# A nanobody against a RelE/ParE family toxin

A phenylalanine projected from a helix at the center of this binding site, with a strand on one side and a pair of glutamates farther along the helix. The target was a type II toxin-antitoxin system toxin of the RelE/ParE family, from Bacteroidota, and the binder was a 120-residue nanobody. All structures and binding effects described here came from prediction, with none measured in a laboratory.

Target sequence: MKREVVITPLAFYEIENLFEFLVLKWNHKVKTKFSNKLNDIINLIADDPEMFPVSNKSRRIRKCVISKQSILFYKFNDKHIVILSLFDTRQDPNKINKIK

Starting nanobody: QVQLQESGGGLVQAGGSLRLSCAASGSTSGIYLMGWYRQAPGKQRELVAAIRSNGIRAYANSVKGRFTISRDNAANTVYLQMNSLKPEDTAVYYCNVKKTVSDRGIADYWGQGTQVTVSS

Folding the sequences together gives this model.
Amino acid sequence: MKREVVITPLAFYEIENLFEFLVLKWNHKVKTKFSNKLNDIINLIADDPEMFPVSNKSRRIRKCVISKQSILFYKFNDKHIVILSLFDTRQDPNKINKIK
Amino acid sequence: QVQLQESGGGLVQAGGSLRLSCAASGSTSGIYLMGWYRQAPGKQRELVAAIRSNGIRAYANSVKGRFTISRDNAANTVYLQMNSLKPEDTAVYYCNVKKTVSDRGIADYWGQGTQVTVSS
């Protein structure tokens, strides 16, 4: 049975803010390329949720480096993949502690 | 230009259910996100639920487990099934659609809003 992928409100706003930034600073091609990469990674996670390493923060939270500037944090159970955050690595590192 | 047609709001007793729908028409090519926001009197508009064109969903913590968002991509229509309604769900619910445009980046469209009132 395939797990449903859901996004938290935090991750939702982070993704929307990043997409707007990419379009405004660069163009639609850059935003689309990042969006496709993000979708591909989410599909890999759905196929094998244990593919990426656990976070130092918590043994049930996993992380995937998307780019130099973006780390995807997620968790999963039998029914769901939960995207917790798309973290900008240039942010205050203490904000990682708020990812639950 | 995208036109949004909302339906399904109304008055319901606590514990009841409503189903909202929002159909997008017009220049719908490039729609990648559809969703519902709500605004209660004196409060800021807040995300309720959103669904991406690939089916990935987001929910506000206050509605998780009670509300279900779904979409019909062929009809460009988004639905919000609202179960176990509480008085605090009382608000104007707004349909929102985002699409890509080549010369402006991202276009953001809002419905007129539909009132949901949950009585105790």

Numbering runs sequentially along each chain and follows no antibody scheme. At the start, the binder's Leu33, Leu47, Ala50 and Ala58 surrounded that phenylalanine, target Phe12. CDR2 lay along the target strand, while CDR3 reached target Glu20, Val23 and His28. Each variant was made from, and compared with, the best design so far, called the baseline. Replacements always refer to the binder.

## Leu33 to Phe

The Leu33 to Phe variant was predicted to bind far less tightly than the baseline. In CDR1, the leucine had rested against target Phe12 and Glu16. The variant gave no reliable complex, so crowding by the larger, rigid ring was only an inference.

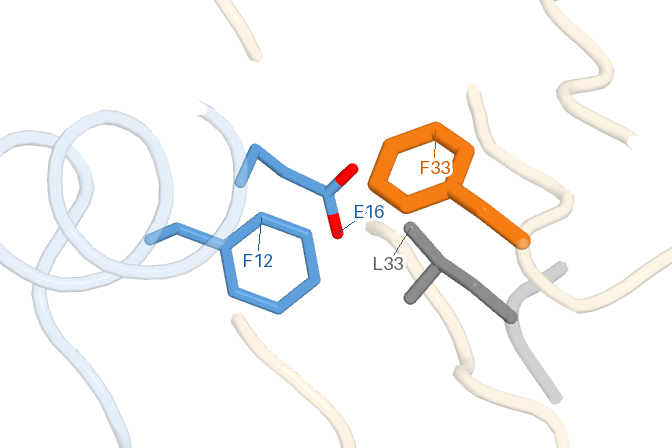
Leu33 to Phe near target Phe12 and Glu16, with the old side chain gray, the new one orange and target residues blue. Here and below, any dashes link polar atoms that lie close in one sampled model; the text goes by what most predictions agree on, which may be fewer bonds.

## Arg52 to Leu

Arg52 to Leu was thought to leave the binder about as able to bind. This CDR2 position gave up its salt bridge to target Glu16 and only grazed Phe12 and Ile15. Possibly in compensation, binder Lys98 switched from target Glu20 to Glu16, and binder Tyr32 met target Phe19. Arg52 stayed.

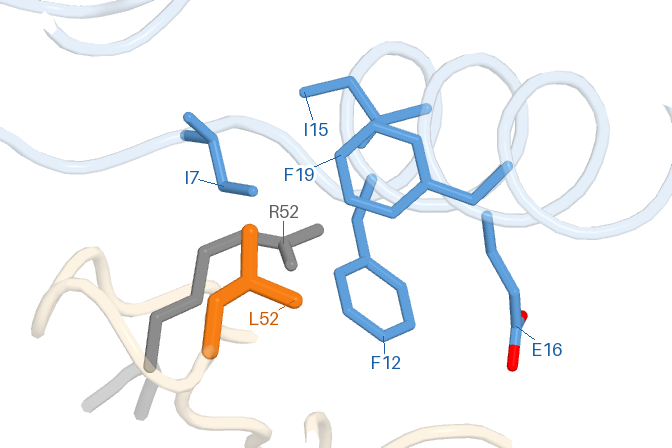
Arg52 to Leu amid target Ile7, Phe12, Ile15, Glu16 and Phe19.

## Arg57 to Ile

With Arg57 replaced by Ile, modelled binding dropped. This CDR2 residue kept its backbone hydrogen bond to target Ile7 but lost its salt bridge to Glu4. A new contact between binder Leu47 and target Pro9 did not rescue the variant.

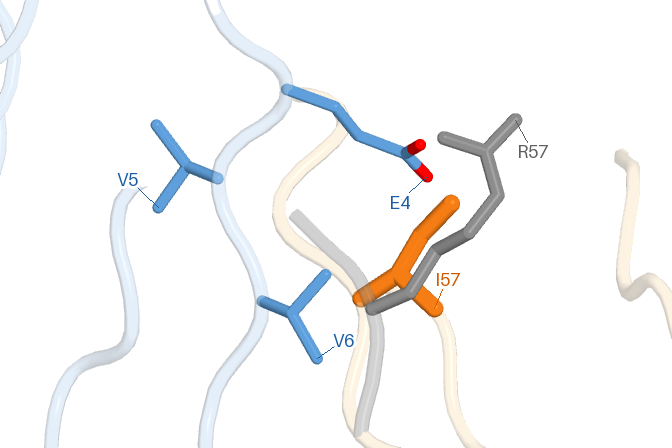
Arg57 to Ile beside target Glu4, Val5 and Val6.

## Tyr59 to Met

Tyr59 to Met made little difference to predicted binding. The CDR2 tyrosine had only brushed target Ile7 and Pro9, whereas methionine lay against Val6 and formed a backbone hydrogen bond with Ile7. Binder Leu47 also reached target Pro9, but binder Lys98 lost its bridge to Glu20, perhaps cancelling the gains. Tyr59 was retained.

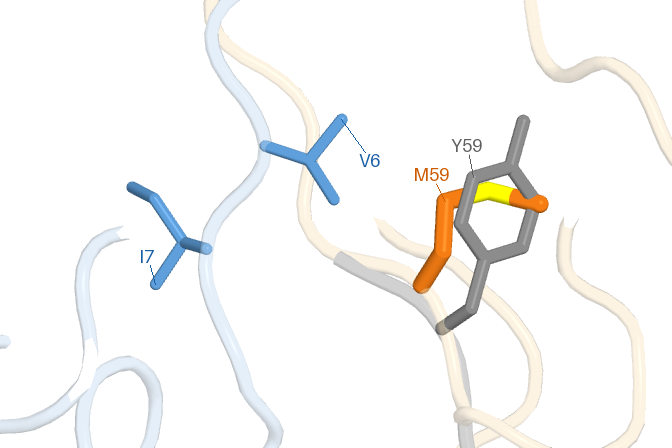
Tyr59 to Met beside target Val6 and Ile7.

## Arg57 to Leu

For computed binding, Arg57 to Leu was roughly neutral, and the baseline stood. Leucine traded the salt bridge for simple contact with target Glu4, and its backbone bonded to Val5 as well as Ile7. The charge thus seemed dispensable. Isoleucine, which branches closer to the backbone, may have fitted this strand pairing less well.

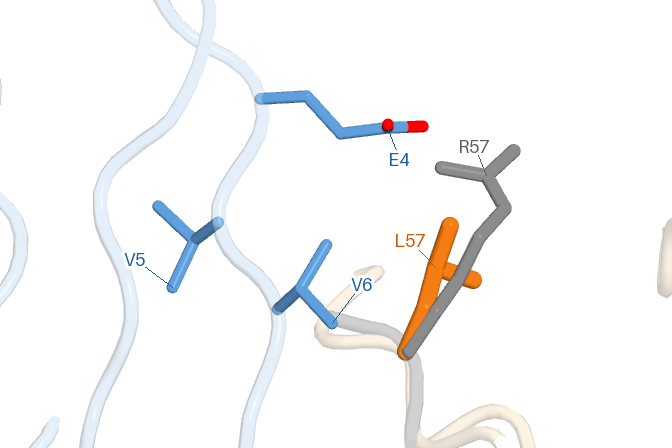
Arg57 to Leu beside target Glu4, Val5 and Val6.

## Asn54 to Leu, Val101 to Thr and Gly105 to Gln

Together, Asn54 to Leu, Val101 to Thr and Gly105 to Gln made the binder worse in the prediction. Asn54 had hydrogen-bonded to target Asn39, the Gly105 backbone had bonded to target His28, and Val101 had no stable partner. No dependable complex emerged, and the blame could not be divided.

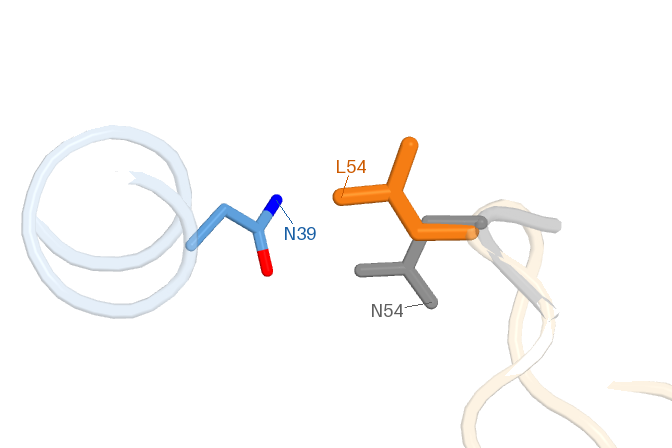
Asn54 to Leu near target Asn39.

## Arg57 to Tyr

The Arg57 to Tyr variant was expected to bind less tightly than the baseline. Arginine had engaged target Glu4 and Ile7, but the tyrosine variant could not be placed with confidence. A bulky ring may have suited the strand edge less well than flexible arginine or leucine.

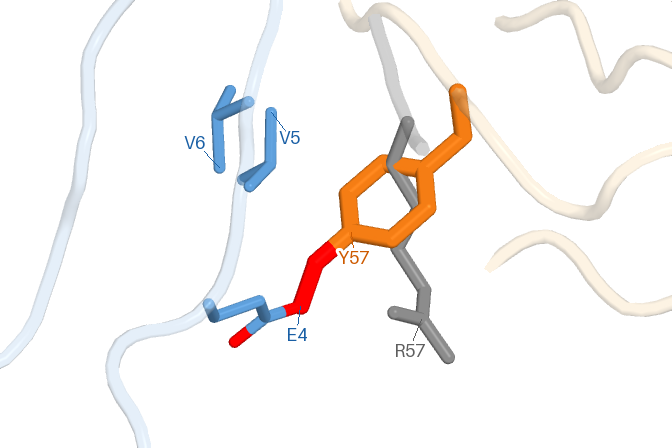
Arg57 to Tyr beside target Glu4, Val5 and Val6.

## Arg52 to Gly

Arg52 to Gly was thought to leave the binder less able to bind, and its docking was uncertain. Leucine had also removed the bridge to target Glu16 without evident cost, so the likelier problems were an empty space or a looser CDR2 backbone.

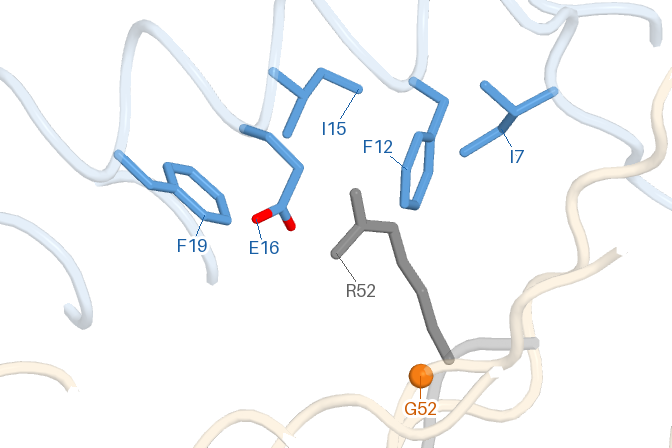
Arg52 to Gly amid target Ile7, Phe12, Ile15, Glu16 and Phe19.

## Thr100 to Asp

When Thr100 became Asp, modelled binding rose. This CDR3 position stayed against target His28 and added a salt bridge to Lys31. A short acidic side chain apparently supplied the complementary charge without disturbing the existing fit. The variant became the baseline.

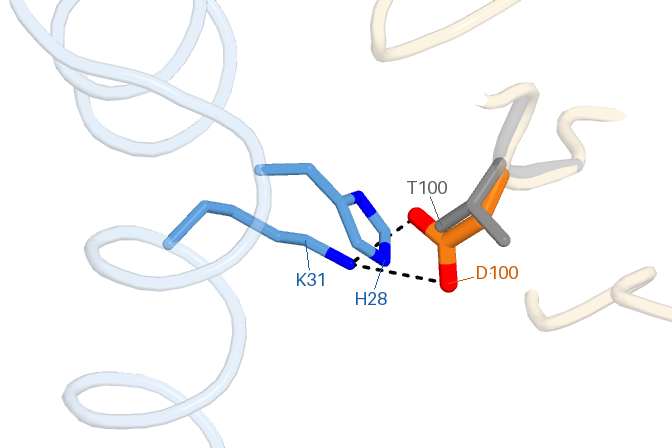
Thr100 to Asp near target His28 and Lys31.

## Arg52 to Tyr

Arg52 to Tyr helped predicted binding. In place of the salt bridge, tyrosine hydrogen-bonded to target Glu16 and laid its ring against Ile7, Phe12 and Glu16. Binder Asp100 also gained a hydrogen bond to target His28. Tyrosine seemed to serve both the nonpolar patch and its acidic neighbor, and it was carried forward.

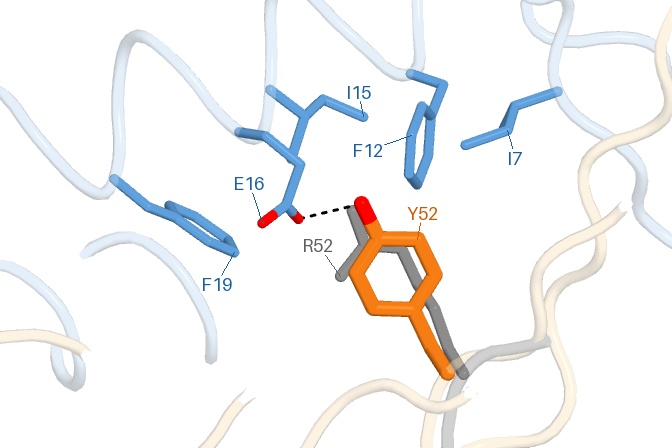
Arg52 to Tyr amid target Ile7, Phe12, Ile15, Glu16 and Phe19.

## Leu33 to Arg, Ile56 to Tyr and Ala58 to Thr

For computed binding, combining Leu33 to Arg, Ile56 to Tyr and Ala58 to Thr was strongly detrimental. The original residues had together covered target Val5, Ile7, Phe12, Glu16 and Ile42, a largely nonpolar surface. Added bulk and polarity plausibly disrupted that fit, but no trustworthy complex was available to show how.

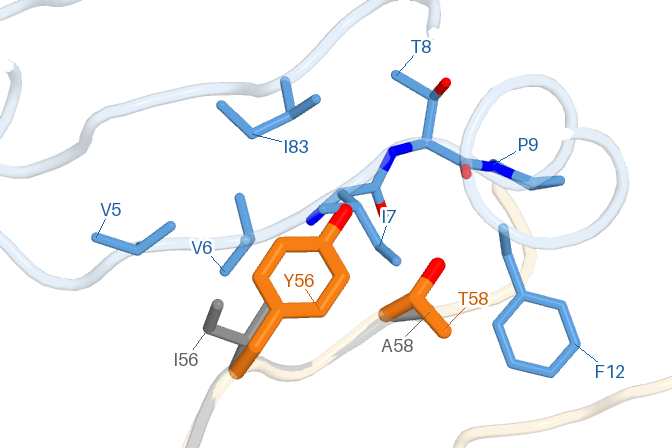
Ile56 to Tyr and Ala58 to Thr, laid onto the earlier design's pose, near target Val5, Ile7, Pro9 and Phe12.

## Ile56 to Leu

Ile56 to Leu left the binder performing much as before in the prediction. Leucine kept target Val5 and Ile7 but let go of Ile42. Binder Tyr32 gained contact with target Lys31, while binder Tyr52 left Ile7 and Asp100 lost its hydrogen bond to His28. Either aliphatic shape appeared acceptable, and the baseline was unchanged.

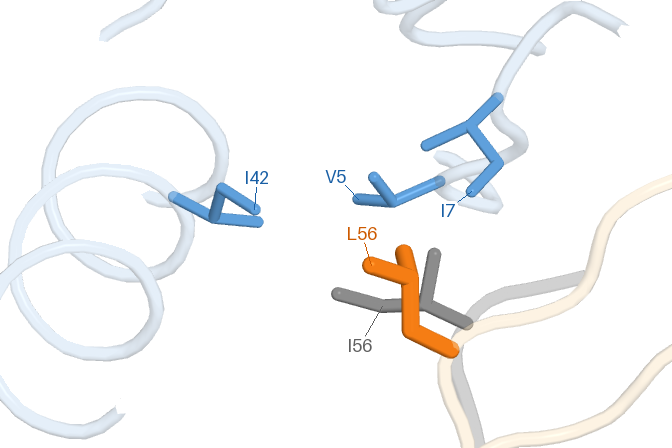
Ile56 to Leu near target Val5, Ile7 and Ile42.

## Asp103 to Tyr

The Asp103 to Tyr variant was expected to bind about as well as the baseline. The CDR3 aspartate had only skimmed target His28, and tyrosine found no lasting partner, so this side chain probably mattered little. Asp103 remained.

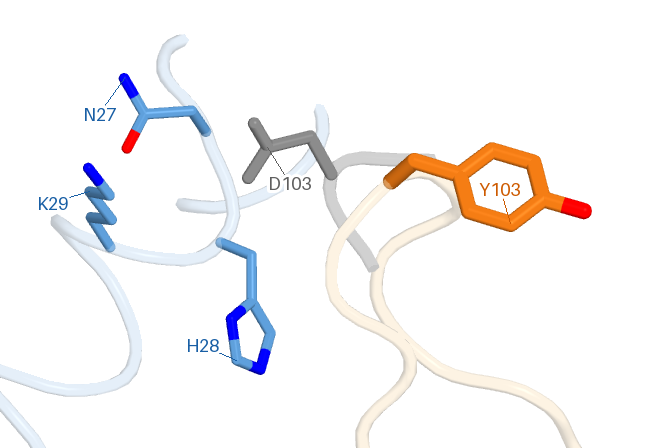
Asp103 to Tyr near target Asn27, His28 and Lys29.

## Arg57 to Ile, Ala58 to Ile and Asp100 to Pro

Arg57 to Ile, Ala58 to Ile and Asp100 to Pro were thought to leave the binder far less able to bind. Ile58 still touched target Ile7 and Phe12, but Ile57 lost the bridge to Glu4. Pro100 lay against His28 without aspartate's hydrogen bond or its bridge to Lys31.

Binder Tyr32 also lost its hydrogen bond to target Glu16 and its contact with Phe19, and binder Leu33 left Glu16. New CDR3 contacts with Glu16 and His28 evidently did not compensate. Ile57 had been unfavorable alone, but each replacement's share here was unresolved.

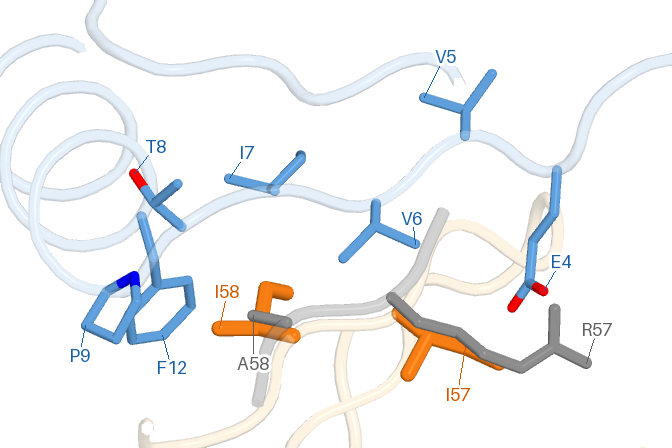
Arg57 to Ile and Ala58 to Ile along target residues Glu4 through Pro9 and Phe12.

## Tyr52 to Phe

With Tyr52 replaced by Phe, modelled binding fell. The ring still met target Ile7 and Phe12 but no longer engaged Glu16. Hydrogen bonds from binder Tyr32 to Glu16 and from Asp100 to His28 also disappeared. Since only a hydroxyl was removed, that group appeared central to tyrosine's advantage.

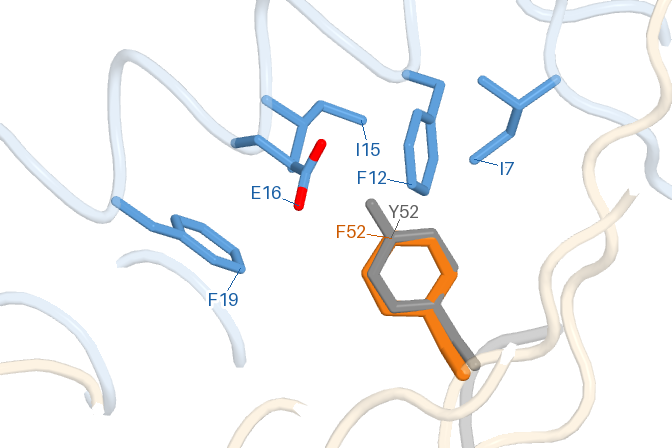
Tyr52 to Phe amid target Ile7, Phe12, Ile15, Glu16 and Phe19.

## Asn54 to Ser, Ile56 to Leu and Lys98 to Arg

Asn54 to Ser, Ile56 to Leu and Lys98 to Arg together helped predicted binding, and all were adopted. Ser54 gave up the hydrogen bond to target Asn39, while Leu56 preserved contact with Val5, Ile7 and Ile42. Arg98, like the baseline's lysine, bridged Glu16 and Glu20, and it also pressed against Glu20.

Elsewhere, binder Tyr32, Tyr59 and Ser102 gained contacts with target Lys31, Val6 and His28, respectively, while Tyr52 left Ile7 and Arg57 lost its bridge to Glu4. Arginine's broad charged group may have suited the acidic pair, but only Leu56 had been tried alone, with a neutral result.

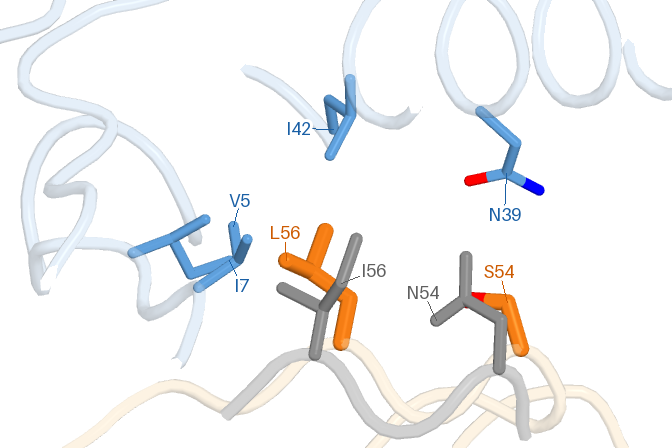
Ile56 to Leu and Asn54 to Ser near target Val5, Ile7, Asn39 and Ile42.

## Tyr32 to Leu, Asp103 to Asn and Arg104 to Ile

For computed binding, the combination of Tyr32 to Leu, Asp103 to Asn and Arg104 to Ile was severely detrimental. Tyr32 had hydrogen-bonded to target Glu16 and touched Phe19 and Lys31, whereas leucine merely grazed Lys31. Arg104 had bonded to the backbone of target Leu24, Lys25 and Trp26, which isoleucine's side chain could not do. Binder positions 102 and 103 also lost their backbone bonds to target His28. Both CDR1 and CDR3 lost contacts, so no single cause could be assigned.

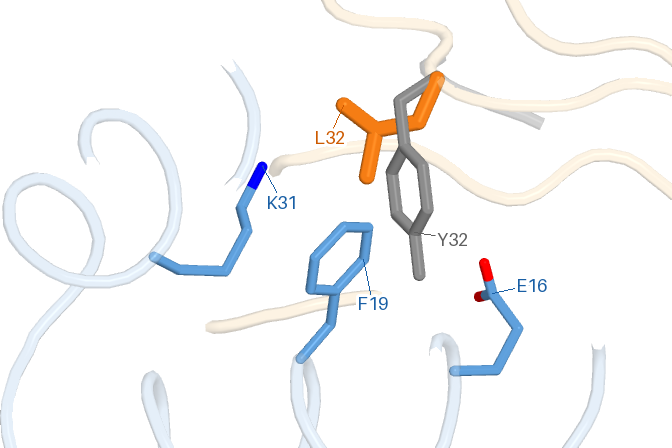
Tyr32 to Leu near target Glu16, Phe19 and Lys31.

## The final design

The best design carried Tyr52, Ser54, Leu56, Arg98 and Asp100. It was predicted to bind far better than the starting nanobody, with a confidently modelled interface.

Final nanobody: QVQLQESGGGLVQAGGSLRLSCAASGSTSGIYLMGWYRQAPGKQRELVAAIYSSGLRAYANSVKGRFTISRDNAANTVYLQMNSLKPEDTAVYYCNVRKDVSDRGIADYWGQGTQVTVSS

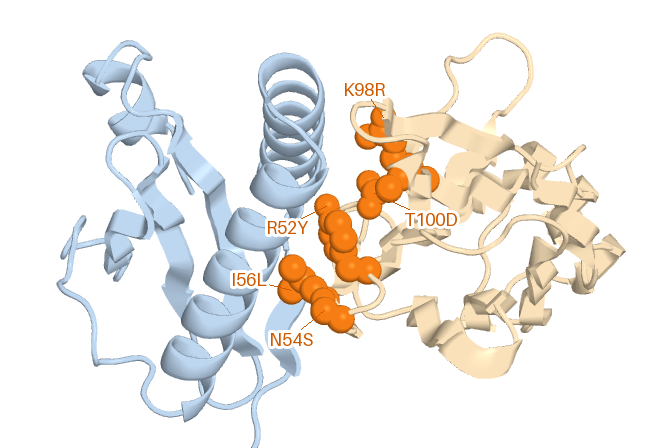
The final complex, with the target pale blue, the binder pale orange and side chains that differ from the start as orange spheres.

## What the target wanted

Around target Phe12, the predictions favored compact nonpolar side chains: leucine at binder positions 33 and 47, and alanine at 50 and 58. Along the strand, they accepted leucine or isoleucine at 56 and arginine or leucine at 57, whose backbone paired with target Ile7.

The polar surface favored tyrosine at binder position 52 for target Glu16, and aspartate at 100 for His28 and Lys31. The best design also placed a positive charge at 98 between Glu16 and Glu20, Tyr32 against the helix, and Arg104 against the backbone near its end, although none of these was tested alone.

The predictions argued against phenylalanine at binder position 33, glycine or phenylalanine in place of Tyr52, and isoleucine or tyrosine at 57. They also discouraged combined replacements that crowded the Phe12 patch or stripped hydrogen bonds from target Glu16 and His28.